Fitting a nanobody to an IclR family regulator

The surface this nanobody covers is a patchwork of helices, strands and loops, with nonpolar side chains lying among charged ones, many of them arginines. It belongs to an IclR family transcriptional regulator from Pseudomonadota.

Target sequence: MLRAFALLELVAGADAPATLEALTRASGLPKPTVYRILRLLIRGGLVQRGAFDKRYGVGPRTSDLALTVQMRSPGRAERHAILARLVAQIGETCNLTMPDGDAVVYLDRVETAAKVRLHMDIGSRVPMHCTASGKLFLAQLPAARVRRILGSGPLKRFTERTITSVDALERELRKIRASGIGADSGEFLDGSVCLAVPVVDARGRLCAAVAVHGPAPRMTLKKGYEFLPAMRHAAAEIAALLAAPH

Starting nanobody: EVQLLESGGGEVQPGGSLRLSCAASGFTDDGYSMSWYRQAPGKQREWVSTINTFQIEAYAESVKGRFTISRDNAKNTLYLQMSSLRAEDTAVYYCAADQSRLYFDGLDDDDEDAYWGQGTLVTVKP

The predicted pose of the binder on its target:
Amino acid sequence: MLRAFALLELVAGADAPATLEALTRASGLPKPTVYRILRLLIRGGLVQRGAFDKRYGVGPRTSDLALTVQMRSPGRAERHAILARLVAQIGETCNLTMPDGDAVVYLDRVETAAKVRLHMDIGSRVPMHCTASGKLFLAQLPAARVRRILGSGPLKRFTERTITSVDALERELRKIRASGIGADSGEFLDGSVCLAVPVVDARGRLCAAVAVHGPAPRMTLKKGYEFLPAMRHAAAEIAALLAAPH
Amino acid sequence: EVQLLESGGGEVQPGGSLRLSCAASGFTDDGYSMSWYRQAPGKQREWVSTINTFQIEAYAESVKGRFTISRDNAKNTLYLQMSSLRAEDTAVYYCAADQSRLYFDGLDDDDEDAYWGQGTLVTVKP
């Protein structure tokens, strides 16, 4: 157990993908033992081996964990300031969200100064199928994986506008996949309008979303679409914080 | 079942242009990110560009402004438009497809392996 974690640390700490021989030397373990542990780490998604060079690097599961740690780490004040500037520019509440299992989690929030506003508790878990961020997260996935997460339906109804059929949701997700914009007009909460745009890393992988939401009739989908350039700029600034050296 | 086939490689003069294609088959939907990688003789394979499921493009610093990735979902085809080619762009170019996933979605997914093409050679003559 601890030997597998130590080997993962060697893989993650290397300047470049490592050979089996290099990992054997660095670990001090017998080569057959290193090979067996690496196979287990690959099966778990923690390590991956290059198809052509046969070198070992960090797997997608380890990358996902590292992104989660970064989102909760010392960059928080800087990304909060980015959200605050966005709210000052557009006049509506903005959130930074991430997926957590089958739900959306609010990592950060800056509220509008407007007298009438929608309030969502930070740290709340909200459903994916009826929220702007949640539908955006689902839209990146193959349809088969979406069905494994959501099941066969019917999906829980929150309002008269909630999509409750998995087939209908898949049609909505295809539209979101094409546009790159998550949208929710009263699907989770009556009188709420939300849009979300992806936060992507330097390799194009979605790791979070920047969302705007506010009360109808002040907030509309049309107004939300006018905010997209500002929202995308904020998302790019947050993405740049994730790529900064530490 | 999933197959990726690159084409469009060849010889070109410095400053020239080429368009690579990757024909994809066996996909049941378009929930995959598509990428180009390249491998020069004696070097490690390096990432060139990705277009994700939202059509957001990402580029390695060495090709930014010179290469353009695109995909035609109707034809299941990935493209790489290369311009202002340099000698250091000489490599075998590979198409790849990766299934996207959520962090901690609670699913164990044994079919998350990437799919790779066989490659197409690009040679930029000195």

All structures and binding outcomes described here are computed, and none is measured. Residues are numbered sequentially along each chain, without an antibody numbering scheme. Each variant is built on the current lead, the best design so far, and compared with it.

What does p.Gln99Ala do in the binder's CDR3? Predicted binding is improved, and this variant becomes the current lead. Glutamine rests against target Pro142, and alanine keeps that contact, while binder Asp29 gains packing against target Ala143. A methyl group may be all that the nonpolar proline ring needs, sparing the interface a flexible polar side chain.

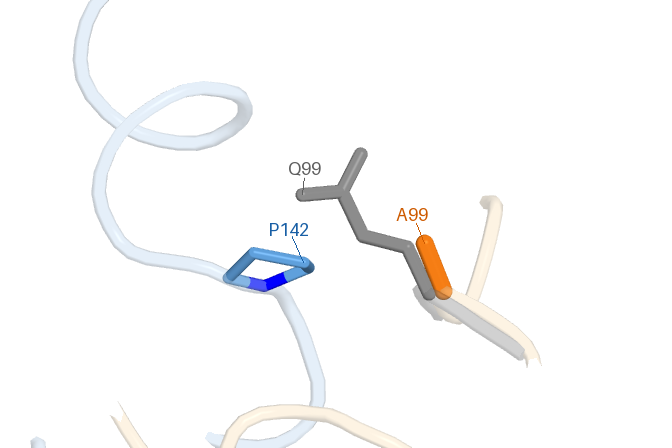
Close-up of p.Gln99Ala beside target Pro142, with the old side chain gray, the new one orange and the target blue. Throughout, dashed lines are the polar contacts of just the one model drawn; only those that persist from model to model count as bonds in the text.

How does p.Thr50Tyr fare in CDR2? It greatly reduces predicted binding. Threonine only grazes target Arg203, and with tyrosine the nanobody cannot be placed reliably. The ring may be too large for the space, though there are no dependable contacts to confirm this.

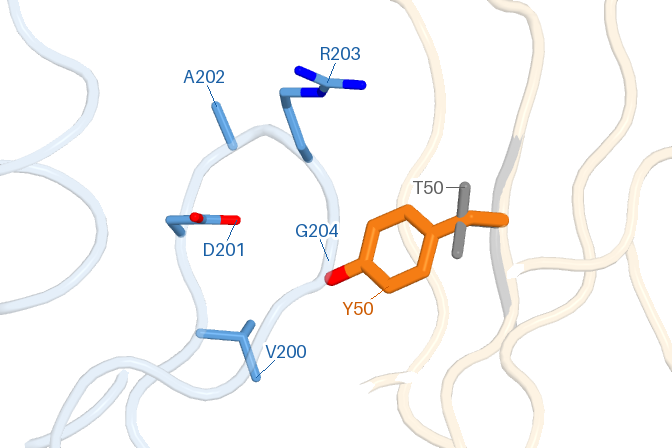
The edit p.Thr50Tyr, with target residues Val200 through Gly204.

What follows from p.Phe104Pro in CDR3? Predicted binding is essentially unchanged, so phenylalanine stays. It has no consistent partner in the current lead, whereas proline lies against target Asp64. Meanwhile binder Thr53 loses its contact with target Arg177, and the gain and loss may offset each other.

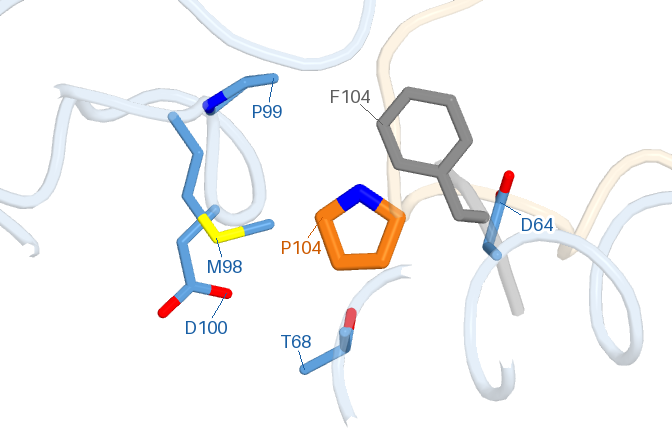
The edit p.Phe104Pro, with target Asp64, Thr68, Met98, Pro99 and Asp100.

What happens when CDR1 takes p.Gly31Val? Predicted binding is reduced. Valine presses against target Gln140, Leu141, Pro142 and Arg177, which glycine only brushes. However, binder Asp29, Asp30 and Thr53 lose their packing against target Ala143, Arg177 and Gln140, respectively. The branched side chain seems to win its contacts by displacing its neighbors.

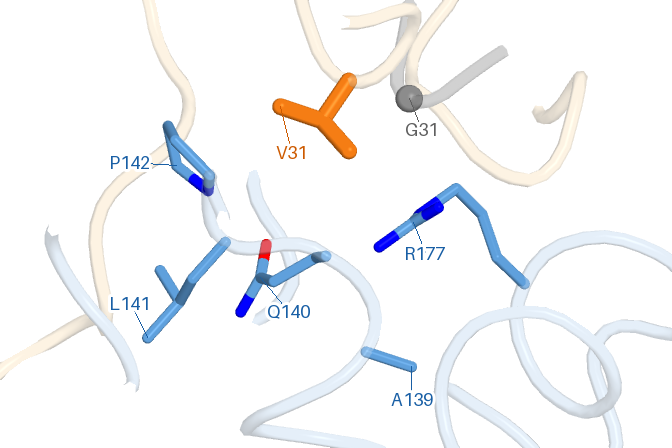
The edit p.Gly31Val, with target Ala139 through Pro142 and Arg177.

Next door, what is the effect of p.Asp30Asn? This edit reduces predicted binding. Aspartate lies against target Arg177 and forms a salt bridge with it, but asparagine hardly reaches it, and binder Asp29 also loses its packing with target Ala143. Since the two side chains are similar in size, the missing charge is the likely cause.

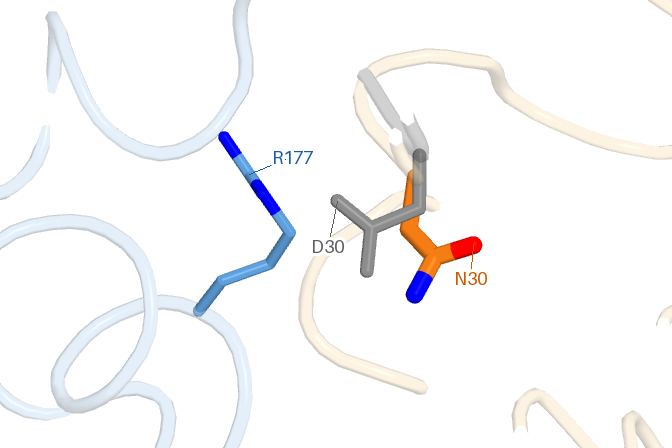
The edit p.Asp30Asn, with target Arg177.

How does the design respond to p.Ala58Leu in CDR2? Its predicted binding is reduced. Alanine sits against target Arg203, and leucine extends that contact to Ala202 and Gly204. A salt bridge also appears between binder Asp109 and target Arg145. These gains do not explain the result, and they show that a longer list of contacts need not mean a better design.

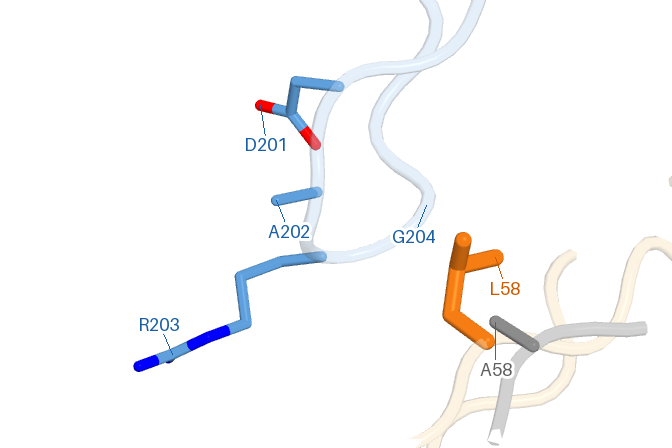
The edit p.Ala58Leu, with target residues Asp201 through Gly204.

What about p.Phe54Asp, also in CDR2? Predicted binding is sharply reduced. Phenylalanine nestles among target Leu136, Ala139, Gln140, Arg177, Gly180, Pro198 and Leu206, while the aspartate variant has no trustworthy binding geometry. This largely nonpolar pocket probably anchors the nanobody, and a small carboxylate would fill it poorly and be costly to strip of water.

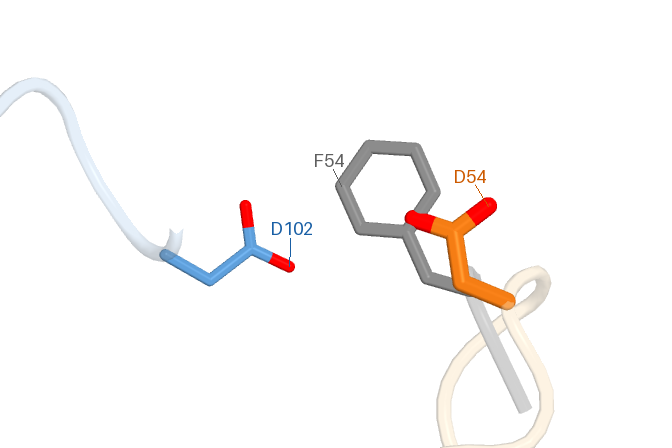
The edit p.Phe54Asp, with target Asp102.

What does p.Ile56Trp bring to the same loop? The result is a large reduction in predicted binding. Isoleucine fits against Pro198 and Val200 on a target strand, but with tryptophan the arrangement of the complex becomes uncertain. Both residues are hydrophobic, so size and shape are the likelier problem.

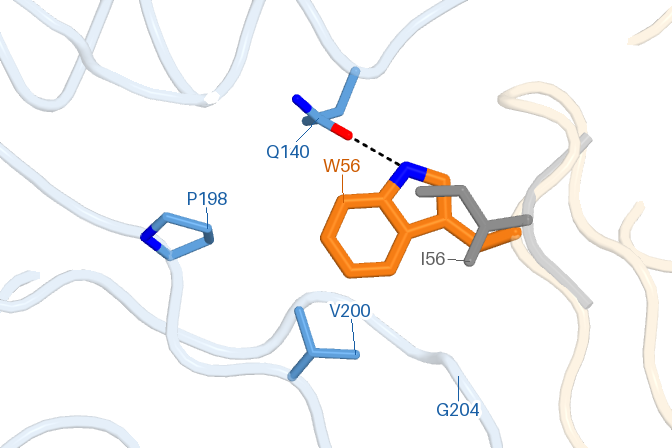
The edit p.Ile56Trp, with target Gln140, Pro198, Val200 and Gly204.

How does p.Arg101Ser play out in CDR3? Predicted binding is reduced, even though the edit removes a positive charge close to target Arg145. Serine only skims target Arg205, and the nanobody shifts. Binder Leu102 trades target Met128 and Leu141 for Leu206, binder Thr53 leaves target Arg177, and binder Phe54 picks up target Ile176. The rearrangement may cost more than any relief from repulsion returns.

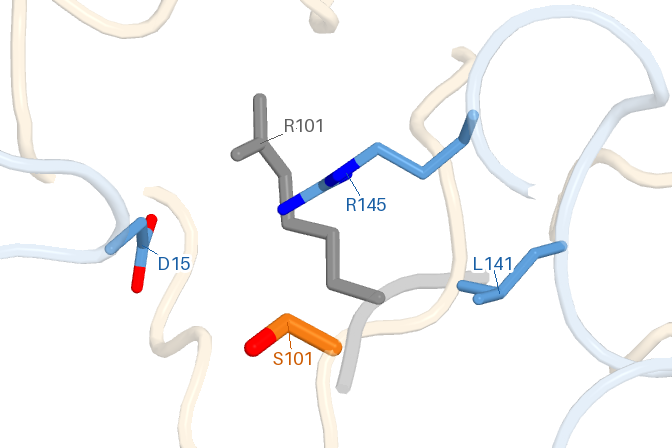
The edit p.Arg101Ser, with target Asp15, Leu141 and Arg145.

What comes of revisiting binder position 99 with p.Ala99Arg? Here predicted binding is reduced. Arginine still meets target Pro142. Binder Phe104 gains a backbone hydrogen bond to target Gly101, and target Arg145 gains packing from binder Leu107 and a salt bridge from binder Asp111, while binder Thr53 loses target Arg177. The contacts give no clear explanation, but alanine outperforms both glutamine and arginine, suggesting a preference for a small residue.

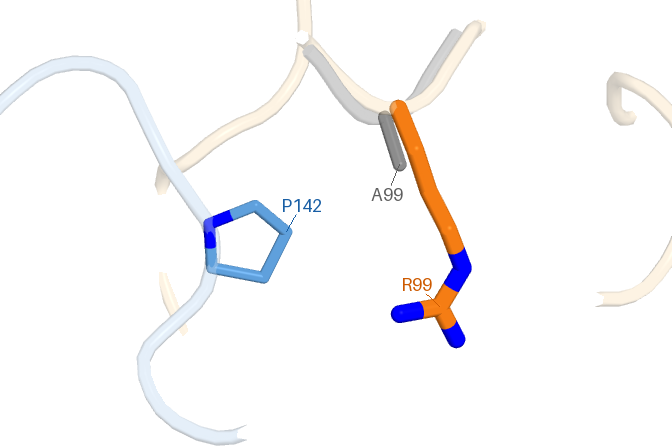
The edit p.Ala99Arg, with target Pro142.

What difference does p.Leu102Ile make in CDR3? It reduces predicted binding. Leucine reaches target Pro99, Met128, Phe137, Leu141 and Ile149, of which isoleucine keeps only Leu141. Packing is also lost between binder Asp29 and target Ala143, and between binder Ile56 and target Pro198. Isoleucine branches closer to the backbone, which probably keeps it from settling into this hydrophobic pocket.

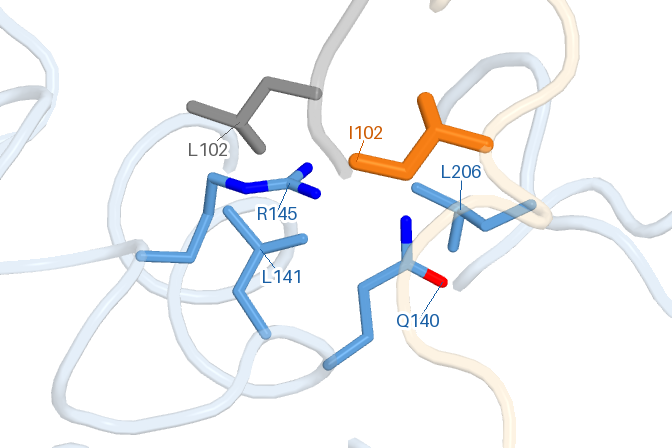
The edit p.Leu102Ile, with target Gln140, Leu141, Arg145 and Leu206.

What if CDR3 carries p.Arg101Tyr? Predicted binding is reduced. Tyrosine removes the like charge near target Arg145 and leans on target Leu141, but the nanobody moves. Binder Ser100 loses its packing with target Gln140, and binder Leu102 parts from target Met128 and Phe137. Since serine and tyrosine both disturb Leu102, arginine may help hold the loop in place.

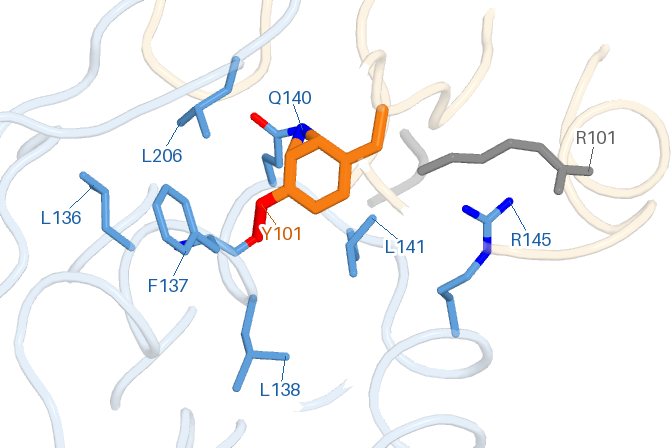
The edit p.Arg101Tyr, with target residues including Phe137, Gln140, Leu141 and Arg145.

How does the CDR3 pair p.Ser100Ala/p.Asp108Tyr perform? Together the edits improve predicted binding, and both pass into the current lead. Alanine remains against target Gln140, giving up serine's hydrogen bond to that residue's backbone and its contact with target Leu141. Binder Asp108 has no stable partner, while tyrosine lightly brushes target Arg43, Gly44, Gly45, Pro60 and Arg61. Binder Tyr103 also gains target Met98. The loop may be seated better, but neither edit can be credited alone.

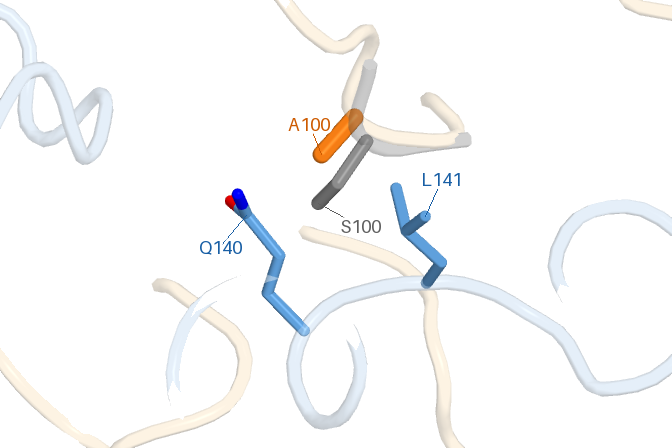
The edit p.Ser100Ala, with target Gln140 and Leu141.

Where does p.Tyr103Leu, also in CDR3, take the design? Predicted binding is improved, making this variant the current lead. Like tyrosine, leucine touches target Asp64, Leu67 and Met98, but it exchanges target Cys207 for Pro99 and forms a backbone-to-backbone hydrogen bond with target Gly101. The smaller nonpolar side chain may let the two backbones draw together.

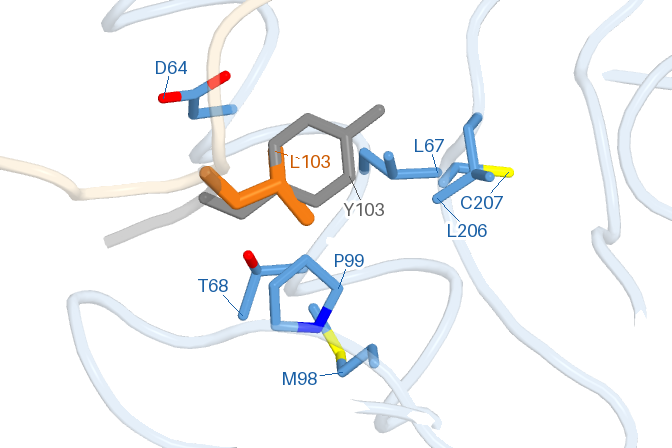
The edit p.Tyr103Leu, with target residues including Asp64, Leu67, Met98, Pro99 and Cys207.

The best design overall carries p.Gln99Ala/p.Ser100Ala/p.Tyr103Leu/p.Asp108Tyr. Its predicted binding is greatly improved over the starting nanobody, and its interface is modelled with confidence.

Final nanobody: EVQLLESGGGEVQPGGSLRLSCAASGFTDDGYSMSWYRQAPGKQREWVSTINTFQIEAYAESVKGRFTISRDNAKNTLYLQMSSLRAEDTAVYYCAADAARLLFDGLYDDDEDAYWGQGTLVTVKP

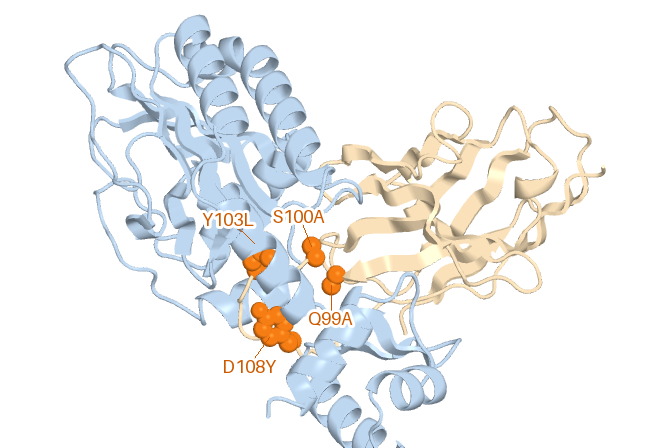
The whole final complex, with the target pale blue, the binder pale orange and side chains that differ from the start as orange spheres.

In this complex, target Asp64 draws much of CDR3 together, forming a salt bridge with binder Arg101 and hydrogen bonds with binder Tyr108 and the backbone of binder Phe104. The binder's framework also takes part, with Arg45 and Trp116 against target Phe52, and Trp47 against target Arg203.

For this target, the predictions favor closely fitted hydrophobic side chains on the binder: phenylalanine at 54 in the pocket lined by target Leu136 and Leu206, isoleucine at 56 against target Pro198 and Val200, and leucines at 102 and 103 near target Met128 and Met98, respectively. Around these, acidic binder residues meet target arginines. Asp30 pairs with Arg177, and Asp105 and Asp110, though never edited, pair with Arg145 and Arg148. The predictions also favor keeping binder Arg101, having small residues at binder positions 31, 58 and 99, and combining Ala100 with Tyr108. The changes to avoid in the binder are large aromatic rings at 50 or 56, a negative charge at 54, loss of the charge at 30, and branching next to the backbone at 102.